# Tuning a nanobody against ribosome hibernation promoting factor

The target is ribosome hibernation promoting factor: MQVNISGHQLEVTKPLREYVELKLKKLEGHFDKITNVQVTMAVEKLKQKIEATLHIHGGEVVANAEHDDMYAAIDLLTDKLDRQLLKHKEKQQSILKGANAR

The starting nanobody, numbered sequentially along its chain: EVQLVESGGGVVQPGRSLRLSCAASGFTLSDATMHWVRQAPGKGLEWIGNIYRTGHKLYNPSLKSLVTISRDDSTNTLYLQMNSLRAEDTAIYYCARRTYLRDGYDYKPGEESWGKGTLVTVSS

Folding the sequences together gives this model.
């Protein structure tokens, strides 16, 4: 899994990068088909925003979150990504079952 | 009642340093993520940086070399150290916080608290 992290008007510090990577690694433990992740962090007034695009086999998953604390935004992001990955996994399993039905 | 009171602003010559203070009451600073924001005349709000509850700091990259945020938990006071001030640093400087409320799988913005600001004028 390759992770690319960029910041817009916000320094991506080593602790922030490590926290994002830690949370994504835990996510990879549940969904072993994640190949590439693009993460963008930005600031707007007091809001700290994060967006991630996960490239997986058969598609991609996008989520975003915001908080005035970027660590909390990262937690929200990974929760949303987990839900999106689960929905994608269930959809793919449904397609495979339909293809094998006879 | 939550209150934030900025102080330390004034007229200062270019190249000088200035330390701003933000006295907090009604909550403990170390329980919140605190921000410094400024607004130059006729401009929008510009985020300077924050200090997380843990003491970790995050800065606007364009200002990182000019500013340092610190917190004194014993006096419940937030600080902004500014160095090598320029005319473009003339602004009203605010300290601020926002709470968030849990809403299912997300957070909603809660209470937002701002000081009244302190004016810094950089002029010869």
């Amino acid at each position: 899994m390759q992770v690319n992290i960029s910041g817009h008007q916000l320094e991506v510090t080593k602790p922030l990068r490590e926290y994002v990577e830690l949370k994504l690694k835990k996510l990879e433990g549940h969904f072993d088909k994640i190949t590439n992740v693009q993460v963008t962090m930005a600031v707007e007034k007091l809001k700290q925003k994060i967006e991630a695009t996960l490239h997986i086999h058969g598609g991609e998953v996008v989520a975003n979150a915001e908080h005035d604390d970027m660590y909390a935004a990262i937690d929200l992001l990974t929760d949303k990504l987990d839900r999106q990955l689960l929905k994608h996994k269930e959809k793919q399993q449904s397609i495979l079952k339909g293809a094998n039905a006879r | 009642e939550v209150q934030l009171v900025e102080s330390g602003g004034g007229v200062v010559q270019p190249g000088r340093s200035l330390r701003l203070s933000c006295a907090a009451s009604g909550f403990t600073l170390s329980d919140a993520t605190m921000h410094w924001v400024r607004q130059a005349p006729g401009k929008g709000l510009e985020w300077i940086g924050n200090i997380y509850r843990t003491g970790h700091k995050l800065y606007n990259p364009s200002l990182k070399s000019l500013v340092t945020i610190s917190r004194d938990d014993s006096t419940n006071t937030l600080y902004l150290q500014m160095n090598s001030l320029r005319a473009e640093d003339t602004a009203i400087y605010y300290c601020a916080r926002r709470t968030y409320l849990r809403d299912g799988y997300d957070y909603k913005p809660g209470e937002e608290s701002w000081g009244k600001g302190t004016l810094v004028t950089v002029s010869s």

All structures and outcomes here come from comparing computer predictions of each complex, and none has been measured.

## Step 1: Asp106→Pro

This swap puts a rigid proline in place of an acidic residue in the binder's third variable loop, CDR3. The starting design cannot be placed reliably on the target, so the partners of Asp106 are unknown.

The swap is predicted to destabilize the complex and is dropped. Placement remains uncertain, so contacts offer no explanation, though proline may restrict the loop's shape.

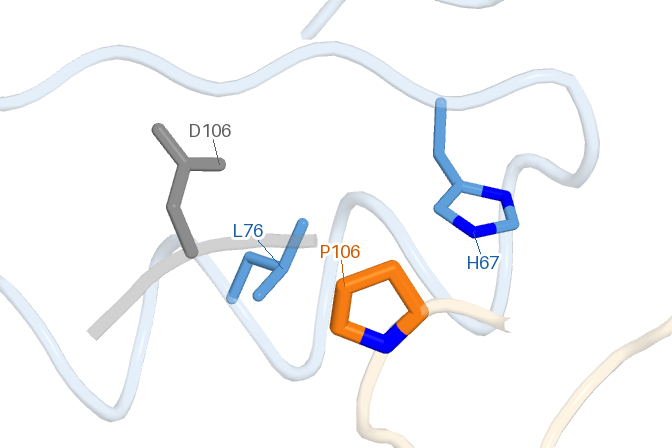
Asp106→Pro near target His67 and Leu76, with the old binder laid onto the new pose, the old side chain gray, the new one orange and target residues blue. The close-ups each come from a single predicted structure, whose polar contacts are dashed; the text follows the consensus of the predictions, so the two can differ.

## Step 2: Tyr52→Phe

In CDR2, binder Tyr52 loses its hydroxyl and keeps its ring. Its contacts cannot be assigned in the starting design.

The prediction is a less stable complex, so tyrosine stays. The variant has no dependable pose either, but the hydroxyl is the only difference, which suggests a useful polar interaction.

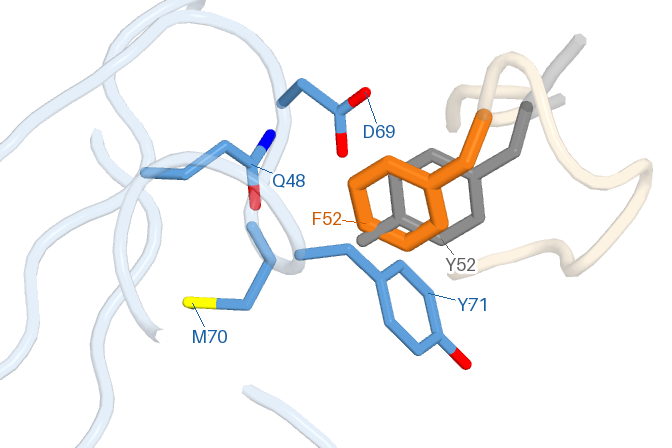
Tyr52→Phe beside target Gln48, Asp69, Met70 and Tyr71.

## Step 3: Tyr100→His

Binder Tyr100, in CDR3 and also without assignable partners, becomes a smaller, more polar ring.

Predicted stability is about the same, and the starting sequence remains the working design. With neither version docked convincingly, the tie says little about what this position needs.

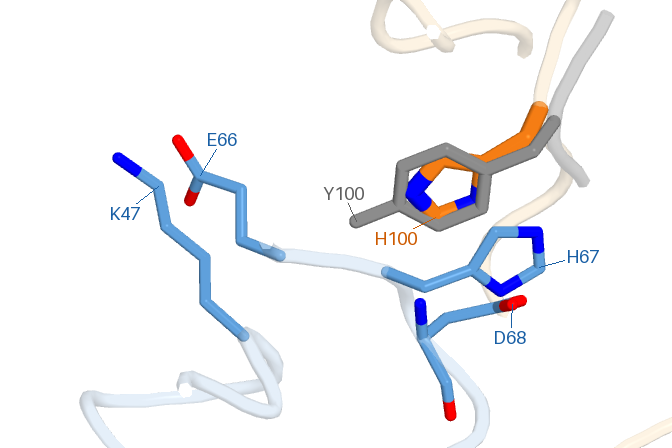
Tyr100→His with target Lys47, Glu66, His67 and Asp68.

## Step 4: Lys57→Thr

A short, neutral threonine replaces the long, positive Lys57 in the binder's CDR2. What the lysine touches is unknown.

This swap is predicted to stabilize the complex and joins the working design. The binder now takes a credible pose, in which Thr57 only grazes target Thr13. So light a contact hardly explains the gain, which may come from removing the lysine or from threonine's preference for an extended backbone.

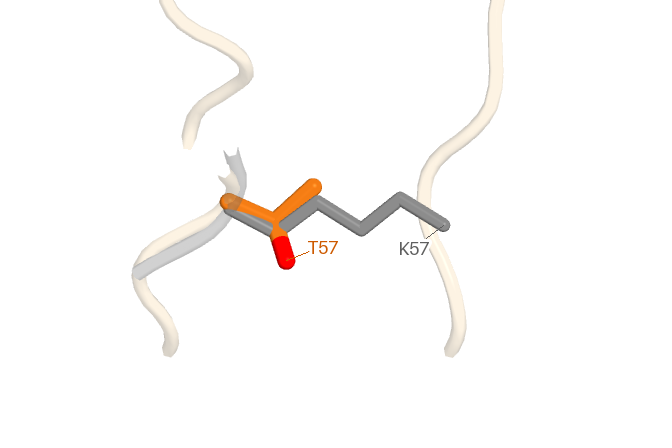
Lys57→Thr, with no target residue near enough to draw.

## Step 5: Asn50→Val

Binder Asn50, in CDR2, hydrogen-bonds to target Gln48. Valine is similar in size but nonpolar.

The swap leaves predicted stability essentially unchanged, and Asn50 is retained. Val50 merely brushes Gln48, so the hydrogen bond appears to add little, perhaps because both amides must give up water to form it.

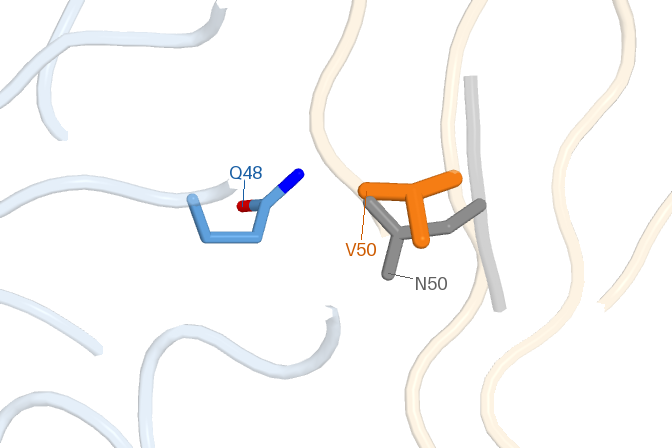
Asn50→Val next to target Gln48.

## Step 6: Tyr107→Asp

The ring of binder Tyr107, in CDR3, rests against Leu76 on a target helix. It gives way to a small acidic side chain.

The complex is predicted to be about as stable as before, so the working design keeps tyrosine. Asp107 still touches Leu76, and it also contacts and hydrogen-bonds to target His67. Elsewhere, binder Thr33 loses its packing against target Asp69, and binder Arg98 comes close to the likewise positive target Lys47. These gains and costs may cancel.

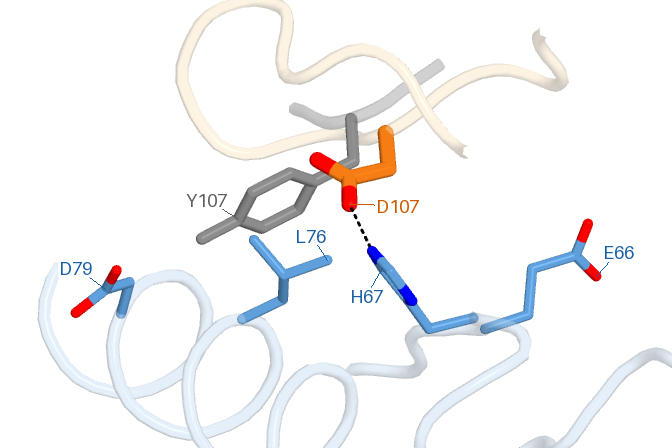
Tyr107→Asp among target Glu66, His67, Leu76 and Asp79.

## Step 7: Tyr52→His

Binder Tyr52 now hydrogen-bonds to target Gln48 and lies against Asp69, Met70 and Tyr71, where a target loop enters a helix. Histidine offers a smaller ring that can also form hydrogen bonds.

Destabilization is predicted, and the swap is set aside. The pose becomes unreliable, so no new contacts can be read. Together with step 2, this suggests that the site needs both the ring's breadth and the hydroxyl's reach.

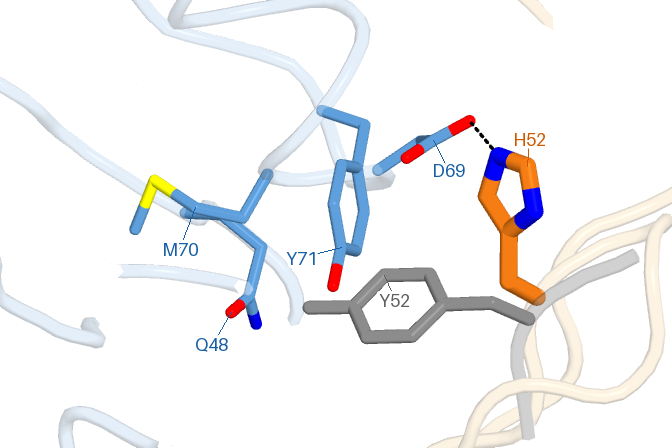
Tyr52→His alongside target Gln48, Asp69, Met70 and Tyr71.

## Step 8: His56→Met

Binder His56, in CDR2, sits against Pro15 near the start of a target helix. Methionine replaces its ring with a flexible, nonpolar chain.

The swap is predicted to destabilize the complex greatly, so His56 stays. The variant cannot be positioned with confidence. Flat rings often stack well on proline, and methionine may be unable to reproduce that fit.

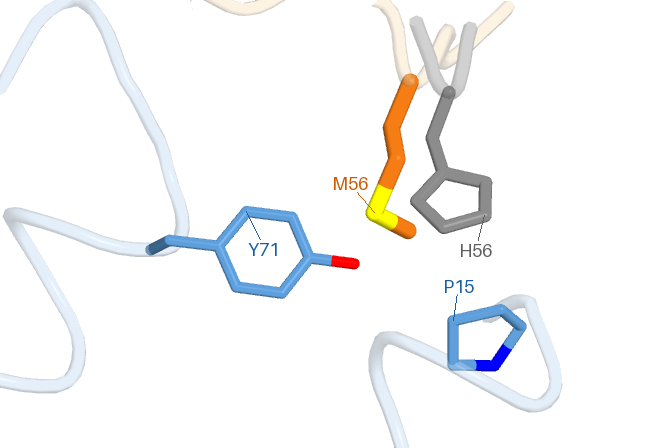
His56→Met near target Pro15 and Tyr71.

## Step 9: His35→Asn

In CDR1, binder His35 touches target Leu46 and hydrogen-bonds to the backbone of target Asp68. Asparagine is smaller and still polar.

A more stable complex is predicted, and Asn35 is carried forward. It keeps the Leu46 contact without the backbone bond. Binder Trp47 now meets target Leu10, binder Arg98 reaches Leu46, and binder Arg53 forms a salt bridge with Asp68. Meanwhile, binder Thr33 lets go of target Asp69, and binder Arg102 loses its salt bridge to target Asp79. The smaller residue probably lets the surfaces settle into better hydrophobic packing.

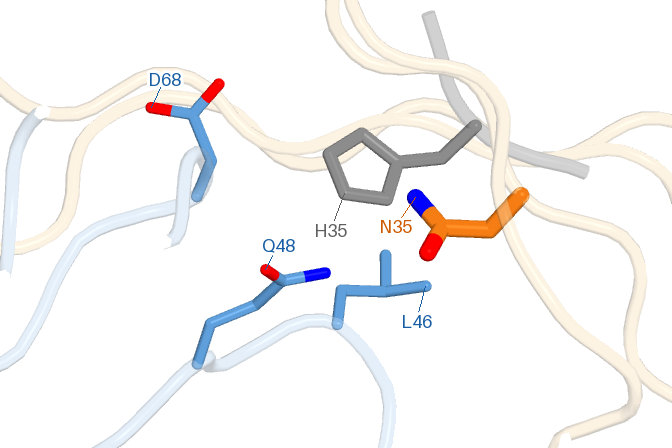
His35→Asn with target Leu46, Gln48 and Asp68.

## Step 10: Tyr100→Asn

Binder Tyr100 stretches along target Glu66, His67 and Asp68, hydrogen-bonding to Glu66. The swap shortens it to a small amide.

This is predicted to destabilize the complex, leaving the working design as it is. Asn100 hydrogen-bonds to His67 and touches both His67 and Asp68, while binder Arg98 gains contact with target Lys47. The shorter side chain no longer reaches Glu66, which is a likely source of the loss.

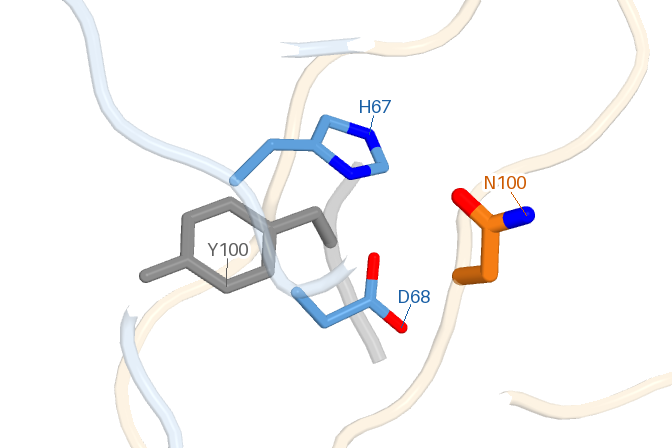
Tyr100→Asn by target His67 and Asp68, with the old binder laid onto the new pose.

## Step 11: Arg98→Lys

Binder Arg98, in CDR3, leans on target Leu46. Lysine keeps the positive charge but has a smaller tip.

The swap is predicted to stabilize the complex, so the working design takes Lys98. The Leu46 contact persists, and binder Tyr100 gains a backbone hydrogen bond with target Asp68, while binder Arg53 loses its salt bridge to that residue. The slimmer side chain may allow CDR3 to sit more snugly.

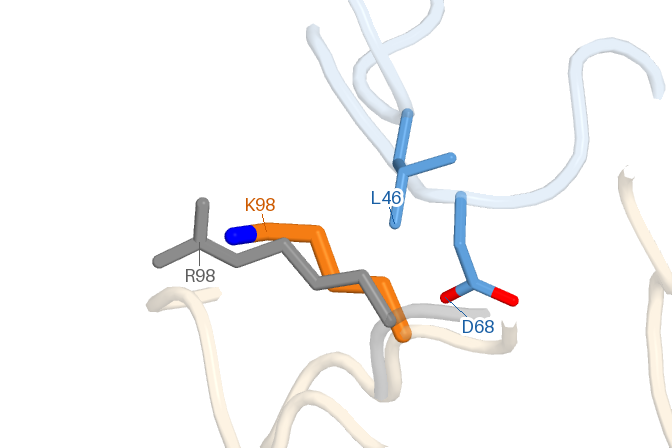
Arg98→Lys beside target Leu46 and Asp68.

## Step 12: Tyr52→His

Histidine is tried at binder position 52 with Asn35 and Lys98 in place. Here Tyr52 hydrogen-bonds to target Gln48 and nestles against Gln48, Asp69, Met70 and Tyr71.

The predicted destabilization is large, and tyrosine is kept. As in step 7, no trustworthy pose remains. The intervening swaps apparently do nothing to relieve the need for tyrosine.

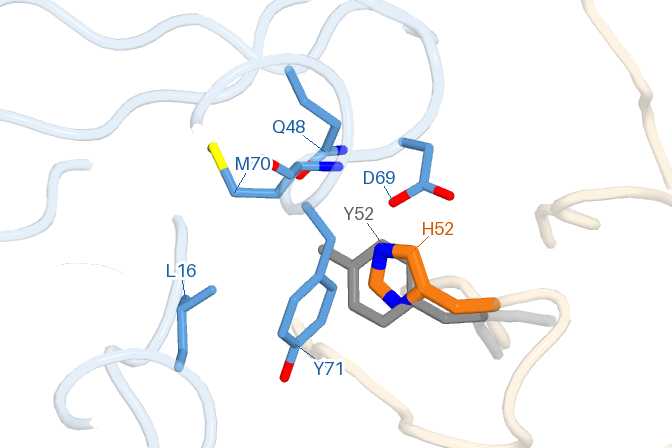
Tyr52→His surrounded by target Leu16, Gln48, Asp69, Met70 and Tyr71.

## Step 13: Tyr100→Arg

Binder Tyr100 covers target Glu66 through Asp68, with a hydrogen bond to Glu66 and a backbone hydrogen bond to Asp68. Arginine brings a positive charge to this acidic stretch.

The complex is predicted to be far less stable, and the swap is discarded. The binder's placement becomes too uncertain to assign contacts. Complementary charge seems unable to replace the fit of a flat ring.

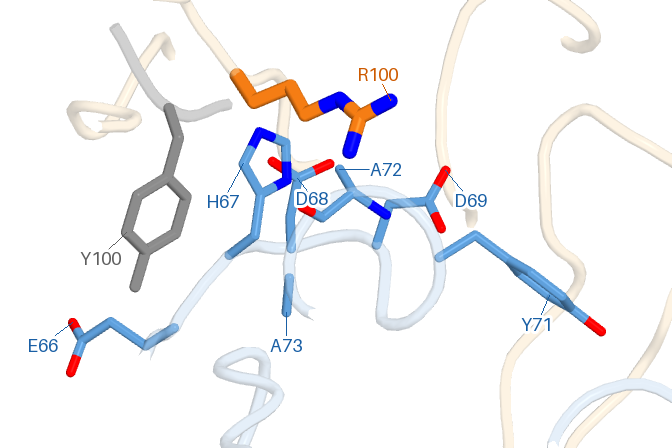
Tyr100→Arg, with the variant laid onto the earlier design's pose, near target residues including Glu66, His67, Asp68 and Asp69.

## Step 14: Tyr107→Arg

Binder Tyr107, now touching target His67 and Leu76, becomes a long, positive arginine.

Strong destabilization is predicted, so Tyr107 remains. Arg107 keeps both contacts, but binder Tyr100 loses its backbone hydrogen bond with target Asp68. That alone may not account for so large an effect. Since aspartate is tolerated in step 6, albeit in an earlier design, arginine's charge or length is a likelier cause than the missing ring.

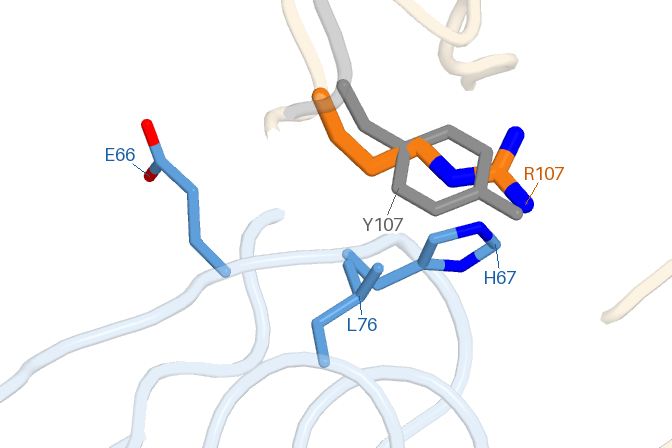
Tyr107→Arg with target Glu66, His67 and Leu76.

## Step 15: His56→Met

Binder His56 still rests on target Pro15, and methionine is tested in this updated setting.

The swap is predicted to destabilize the complex severely and is not kept. Once more the pose is unreliable. The same result in two backgrounds supports a specific role for histidine, either against Pro15 or in shaping CDR2.

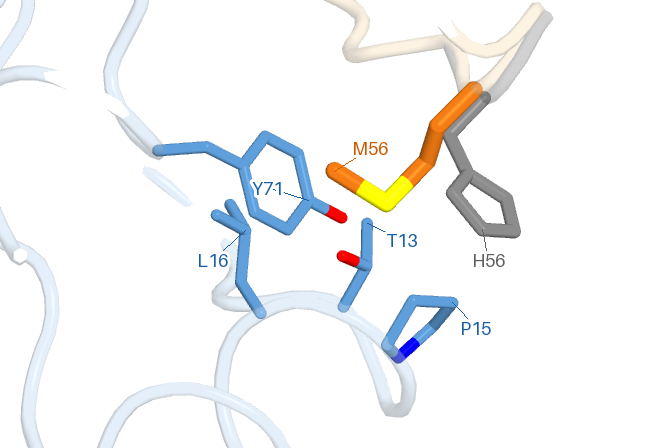
His56→Met near target Thr13, Pro15, Leu16 and Tyr71, with the variant laid onto the earlier design's pose.

## Step 16: Asn35→His

Binder Asn35 contacts target Leu46. This swap restores the starting histidine, now in the company of Lys98.

A much less stable complex is predicted, so Asn35 stays. His35 touches Leu46 and regains its bond to the target Asp68 backbone, and binder Thr33 again contacts and hydrogen-bonds to target Asp69. However, binder Tyr100 loses its hold on target Glu66, and binder Lys64 loses its packing against target Glu11. Histidine seems to gain local bonds at the expense of the wider fit.

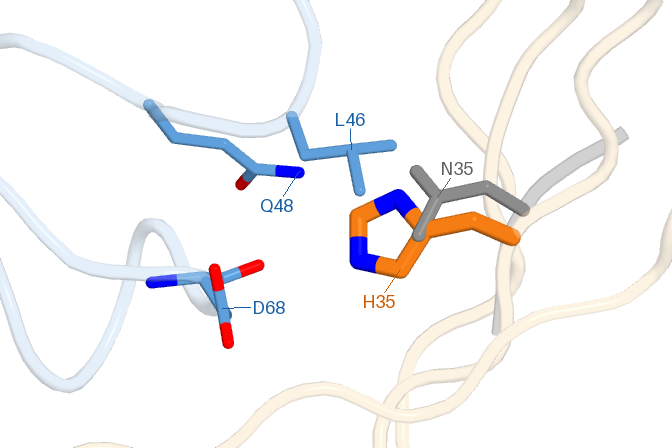
Asn35→His beside target Leu46, Gln48 and Asp68.

## The resulting design

The best design overall is: EVQLVESGGGVVQPGRSLRLSCAASGFTLSDATMNWVRQAPGKGLEWIGNIYRTGHTLYNPSLKSLVTISRDDSTNTLYLQMNSLRAEDTAIYYCARKTYLRDGYDYKPGEESWGKGTLVTVSS

It carries Lys57→Thr, His35→Asn and Arg98→Lys. Together they are predicted to stabilize the complex greatly relative to the start, though confidence in the modelled interface is only moderate.

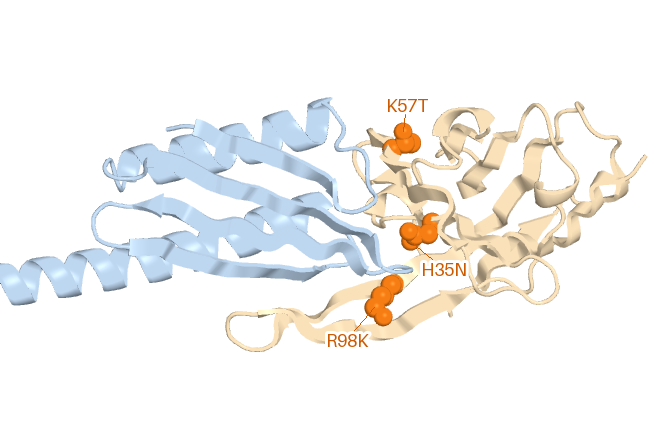
The whole final complex, with the target pale blue, the binder pale orange and the side chains that differ from the start as orange spheres.

## What this target wants from a binder

The predictions favor three aromatic side chains on the binder. Tyr52 spans target Gln48 and Asp69 through Tyr71, His56 sits on target Pro15, and Tyr100 lies along target Glu66 through Asp68. They also favor smaller residues at three supporting binder positions: asparagine over histidine at 35, threonine over lysine at 57, and lysine over arginine at 98.

In the model, binder Asn35, Ala96, Lys98, Glu112 and Trp114 gather around target Leu46, while binder Trp47, Leu58 and Pro61 cover target Leu10. Salt bridges join binder Arg53, Lys64 and Asp106 to target Asp69, Glu11 and Lys80, respectively. Most of these positions are untested, so their individual value is uncertain.

Binder position 50 appears to accept valine, and position 107 aspartate, without benefit. The predictions argue against phenylalanine or histidine at 52, methionine at 56, asparagine or arginine at 100, proline at 106 and arginine at 107. Even beside the target's acidic residues, they favor keeping a well-fitted ring over adding a positive charge.